# Side-chain changes at the interface of a nanobody and an ester cyclase

## The target and its site

The target was an ester cyclase from a Rubrobacteraceae bacterium, or possibly one domain of that protein. Its site drew on helices, strands and loops, and the binder was a nanobody of 122 residues.

Target sequence: MSVEENKAIVRREQGELWNHTGSLDAAAELFAPDRVEDAKLEAANVRRGFPDLESTIEDLIAERDKVVAHWRAQATHQGEYMGIPPTGNRVNFRGISIYRIEGGQIAESWGVSDLLGLMQQLGAIREPGQAQGA

Starting nanobody: EVQLQASGGGFVQPGGSLRLSCAASGATFSNSYMGWFRQAPGKEREFVSAIIDYIEVTHYYADSVKGRFTISRDNSKNTVYLQMNSLRAEDTATYYCAWGRVSRGLVGPTYWGQGTQVTVSS

Residues were numbered sequentially along each chain, without an antibody numbering scheme. All structures and binding outcomes described here were computed, and none was measured.

The site combined nonpolar target residues, including W18, V46, M82, F93, V112 and L115, with the acidic D38 and E42. The starting nanobody met it mainly through CDR3, with further contacts from CDR1, CDR2 and the framework. Each variant was built on the best design so far, termed the current lead, and compared with it.

## Nonpolar contacts of CDR2 and CDR3

Y54M replaced a CDR2 tyrosine that lay against target V112 and hydrogen-bonded to the backbone of S113. Set against the starting design, the variant was predicted to be a stronger binder, and it became the current lead. The pose shifted, with methionine touching target V112 and L115 and binder N31 reaching target W110. A flexible nonpolar chain may have fitted this surface well enough to outweigh the lost hydrogen bond.

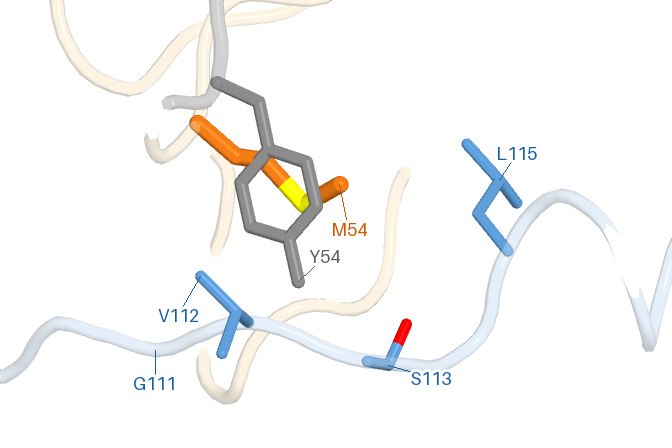
Y54M is shown with the old side chain in gray, the new one in orange, and target G111, V112, S113 and L115 in blue. Only one of the repeated predictions is pictured each time, with dashes for its possible hydrogen bonds; the text counts only contacts that most of the models share.

L106W enlarged a CDR3 leucine that sat among target W18, V46, W71 and F93. Modelling suggested much better binding, and the change was carried forward. In a shifted pose, tryptophan gave up W71, kept the other partners and added target F50, L53, Y81 and L118, while binder R101 settled against target D38 and E42. The broad indole ring probably filled this hydrophobic pocket more completely.

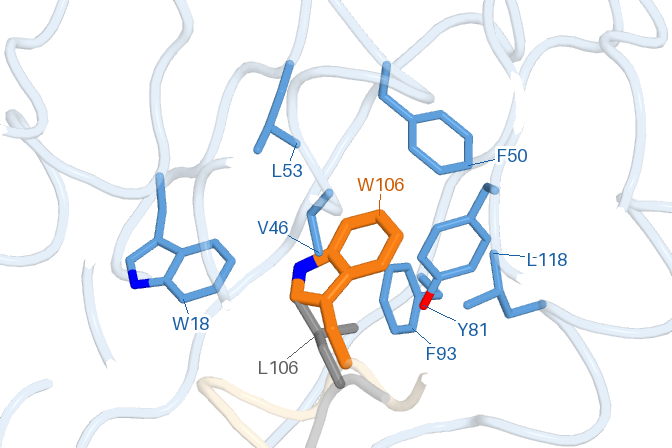
L106W is shown among target W18, V46, F50, L53, Y81, F93 and L118.

V107I lengthened the neighbouring CDR3 valine, which touched target M82 and L115 and bonded through its backbone to Y81. With this change, the nanobody was predicted to bind far less tightly, so valine stayed. Isoleucine had the same partners, leaving the result unexplained locally. Binder N31 and R101 lost contacts, so the extra carbon may have disturbed the fit elsewhere.

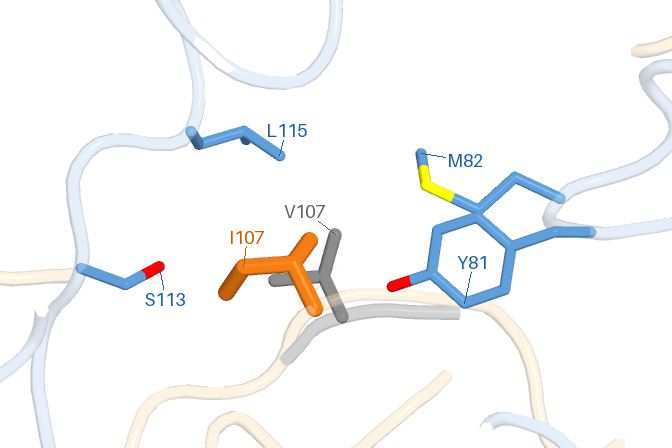
V107I is shown beside target Y81, M82, S113 and L115.

## The acidic patch and the nearby strand

R101L removed a CDR3 arginine that formed salt bridges with target D38 and E42, although it also lay against the like-charged R35. The modelled complex seemed much more loosely bound, and the change was dropped. Leucine only grazed E42. In this pose, attraction to the two carboxylates had probably outweighed any repulsion from R35.

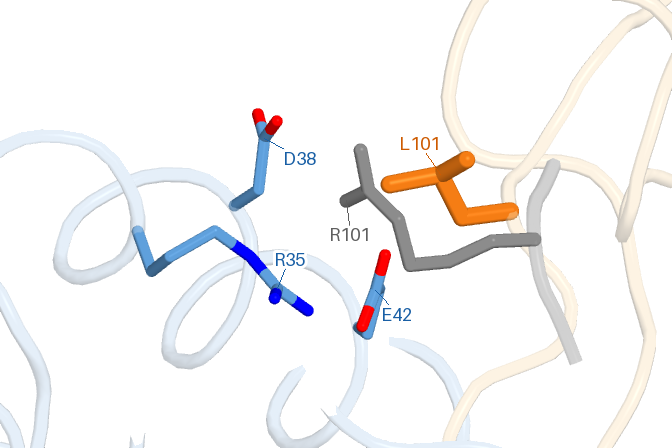
R101L is shown with target R35, D38 and E42.

M54W placed a large aromatic residue where the CDR2 methionine touched target V112 and L115. Relative to the current lead, the variant was computed to be a far weaker binder, and methionine was retained. Tryptophan met target G111 and V112 but not L115, and the pose moved, breaking the salt bridge from binder R101 to target D38. Together with the tyrosine result, this suggested that rigid rings suited the position less well than a flexible chain.

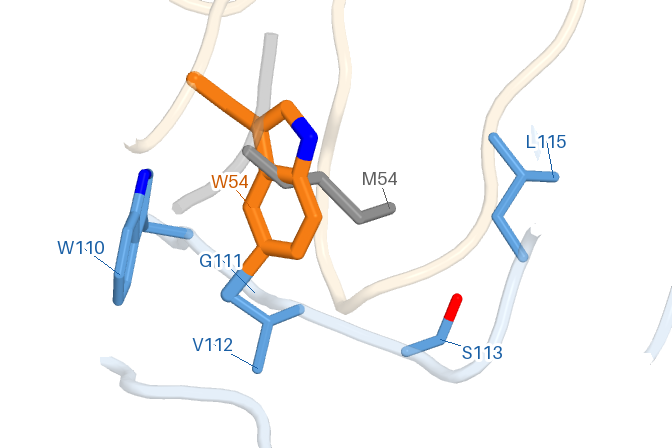
M54W is shown near target W110, G111, V112, S113 and L115.

N31Y+S103R altered two loops. In CDR1, N31 touched target W110 and bonded to the G111 backbone, while S103 in CDR3 touched target W18 and hydrogen-bonded to E42. The calculation pointed to much poorer binding, and neither change was kept. Tyrosine still met W110 but lacked the backbone bond. Arginine paired with target D38 near the positive R35, and binder R101 lost its salt bridge to E42. The two arginines may have competed, although the effects of the two changes could not be separated.

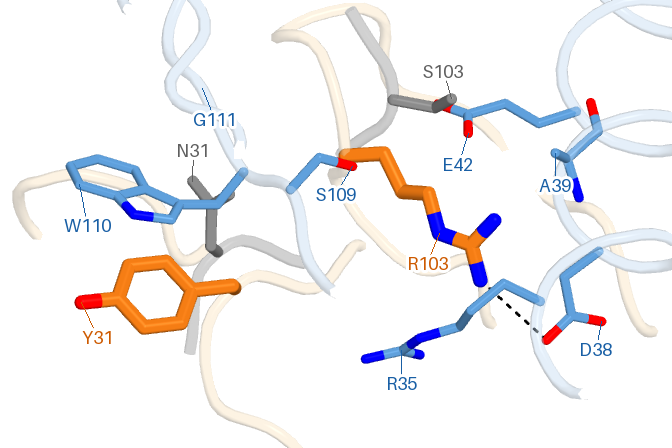
N31Y+S103R is shown with target R35, D38, E42, W110 and G111.

Y111R replaced a CDR3 tyrosine that rested on target D38 and hydrogen-bonded to it. In the model, the nanobody appeared to bind about as tightly as before, and the current lead stood. Arginine formed a salt bridge with D38, while binder R101 lost its bridge to E42, so gain and loss may have cancelled. Evidently, losing some R101 contacts did not always carry a net penalty.

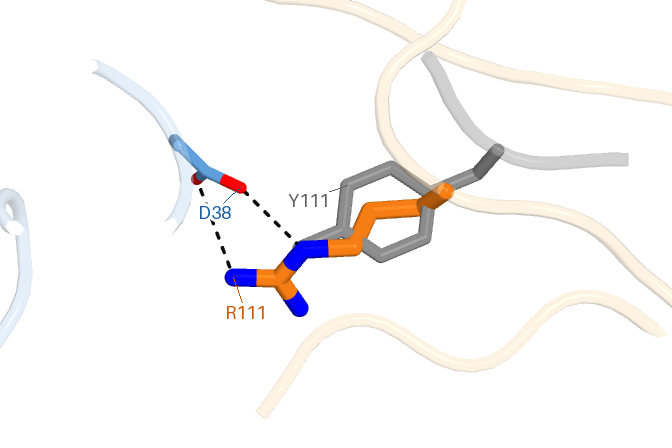
Y111R is shown next to target D38.

S103T added a methyl group to the CDR3 serine that contacted target W18 and E42. The predicted complex seemed far more loosely bound, and serine remained. Threonine kept the hydrogen bond to E42 but left W18, and its backbone bonded to target S109 and W110. Since both variants with a larger residue here fared badly, the loop may have needed a small side chain to sit well.

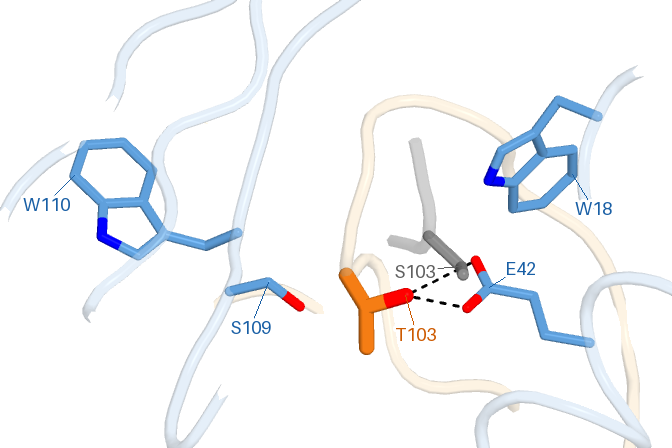
S103T is shown with target W18, E42, S109 and W110.

## CDR3 and the flanking CDR2 contact

G100M+R104N changed two CDR3 residues. G100 had no persistent partner, whereas R104 formed a salt bridge with target E13 and lay against Q14, W18 and W71. Set against the current lead, the variant was predicted to be a stronger binder, and both changes were carried forward. Methionine reached target M82, and asparagine touched S109 and bonded to S97 through both side chain and backbone. The pose shifted, bringing binder Y33 and F47 onto target M119 and pairing binder R45 with target E80, while binder N31 left W110 and G111. The added nonpolar contact, the hydrogen bonds or the framework contacts could each have helped, but neither change was tested alone.

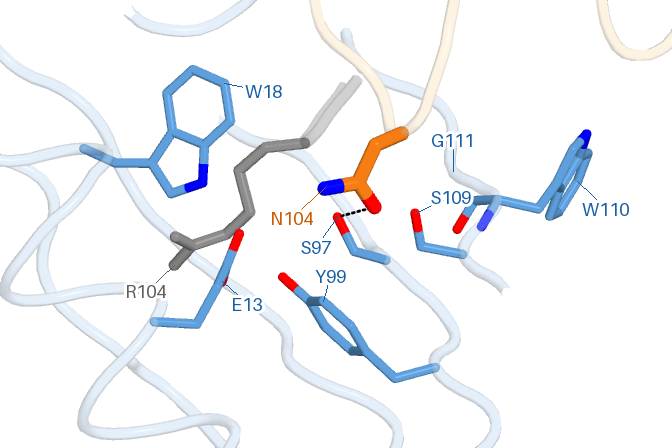
R104N is shown among target E13, W18, S97, Y99 and S109.

P109R replaced a CDR3 proline resting on target N45. Modelling indicated much poorer binding, and the change was set aside. Arginine paired with target D38 and touched L41, but the backbone bond from binder V107 to N45 disappeared, as did CDR2 contacts with target V112 and L115. Proline restricts the backbone, and it may have held a loop shape worth more than the new salt bridge.

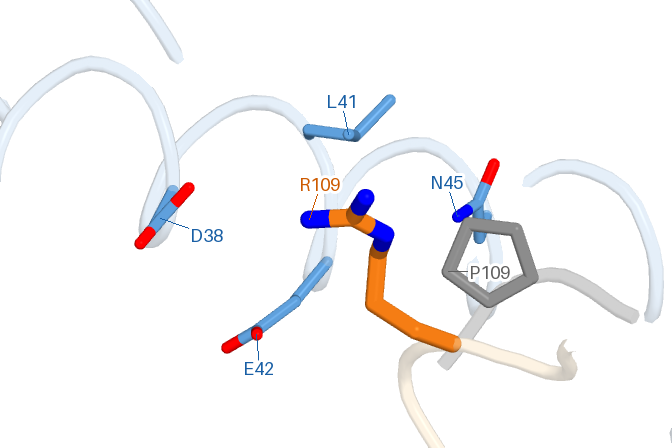
P109R is shown with target D38, L41, E42 and N45.

I55R introduced a charge where a CDR2 isoleucine lay against target V112. The nanobody was expected to bind far less tightly, and isoleucine was kept. Arginine found no lasting partner, and in the altered pose binder Y33 left target M82 and M119. The small hydrophobic contact had possibly helped to orient the whole domain.

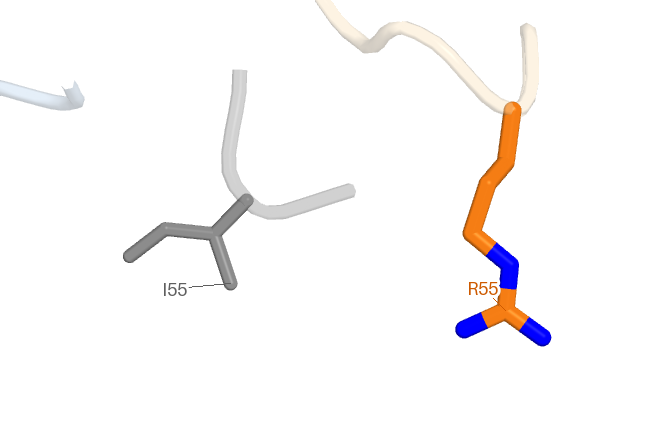
I55R is shown with the old binder laid onto the new pose and no target residue near enough to draw.

I55D+P109L replaced both the isoleucine on target V112 and the proline on target N45. The computed complex seemed much more loosely bound, and the pair was discarded. Aspartate made no stable contact, leucine met target L41 in place of N45, and binder Y33 again left M82 and M119. Either change could have been responsible, since other replacements at both positions had already fared poorly.

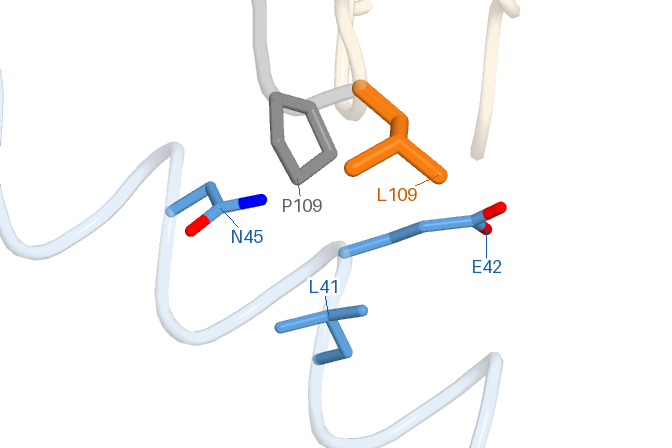
P109L, from I55D+P109L, is shown beside target L41, E42 and N45.

I55L exchanged the isoleucine on target V112 for its isomer. Compared with the current lead, the variant was predicted to be a far weaker binder and was not adopted. Leucine also failed to hold a contact, and the pose moved, separating binder Y33 from target M82 and M119 and binder R45 from target E80. Hydrophobicity alone therefore seemed insufficient, and the branching of isoleucine probably mattered.

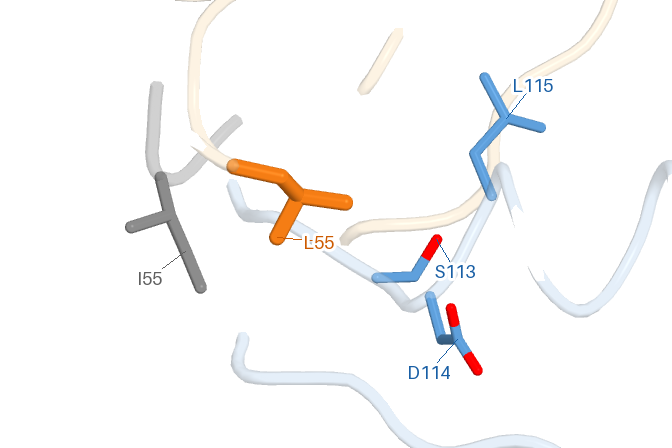
I55L is shown near target S113, D114 and L115, with the old binder laid onto the new pose.

V102L enlarged a CDR3 valine that only brushed target L115. The calculation suggested much poorer binding, so valine was retained. Leucine made only a glancing contact with target G111, and the pose shifted. Binder R101 regained salt bridges to target D38 and E42, but binder Y33, R45 and M54 each lost a partner. The valine's own contacts explained little, and its role may have been to shape the loop.

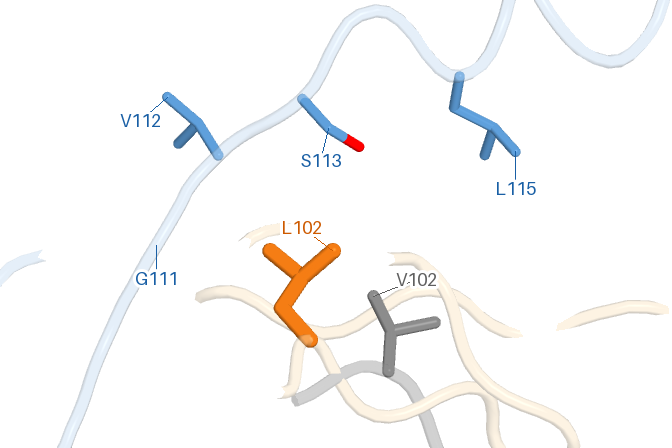
V102L is shown with target G111, V112, S113 and L115.

P109N put a polar residue in place of the CDR3 proline against target N45. In the model, the nanobody appeared to bind less tightly, and the current lead was unchanged. Asparagine still touched N45, which may explain why the penalty was milder than in the variants with arginine or leucine here. The remaining loss was consistent with a role for proline's rigidity.

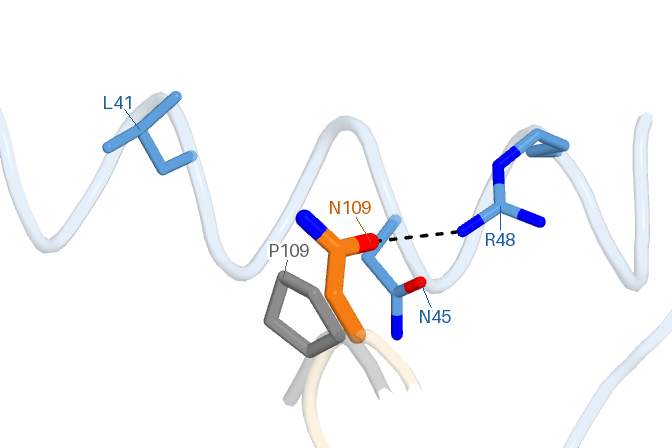
P109N is shown beside target L41, N45 and R48.

## The interface as a whole

The best design carried Y54M+G100M+R104N+L106W. It was predicted to bind far better than the starting nanobody, and its interface was modelled with confidence.

Final nanobody: EVQLQASGGGFVQPGGSLRLSCAASGATFSNSYMGWFRQAPGKEREFVSAIIDMIEVTHYYADSVKGRFTISRDNSKNTVYLQMNSLRAEDTATYYCAWMRVSNGWVGPTYWGQGTQVTVSS

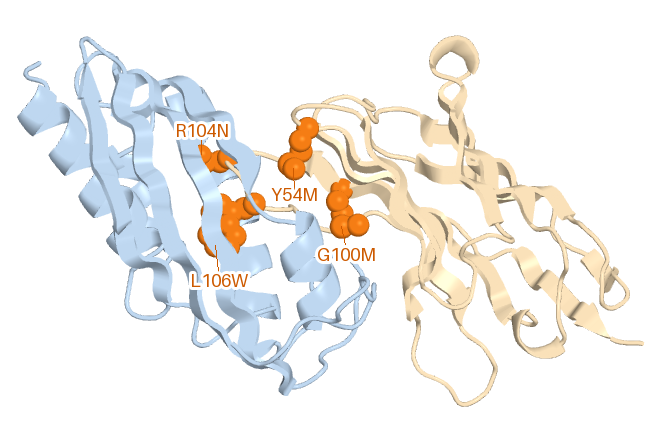
The final complex is shown with the target in pale blue, the binder in pale orange and the changed side chains as orange spheres.

The predictions favored a large aromatic residue at binder position 106, filling the target pocket around W18, V46 and F93. They also favored a flexible methionine at 54 against target L115, isoleucine at 55 against V112, and, as a pair, methionine at 100 on M82 and asparagine at 104 bonded to S97. Binder Y33 and the framework residues R45 and F47 extended the interface to target M82, M119 and E80.

Around the tryptophan, the models preferred the compact binder residues V102, S103, V107 and P109. Arginine at 101 was preferred to leucine near the acidic patch, although its salt bridges did not persist in the final pose. The changes to avoid were aromatic rings at 54, replacement of I55 or P109, and even one extra carbon at 102, 103 or 107. No variant that brought a new arginine to target D38 improved predicted binding, which suggested that this site rewarded a close fit more than added charge.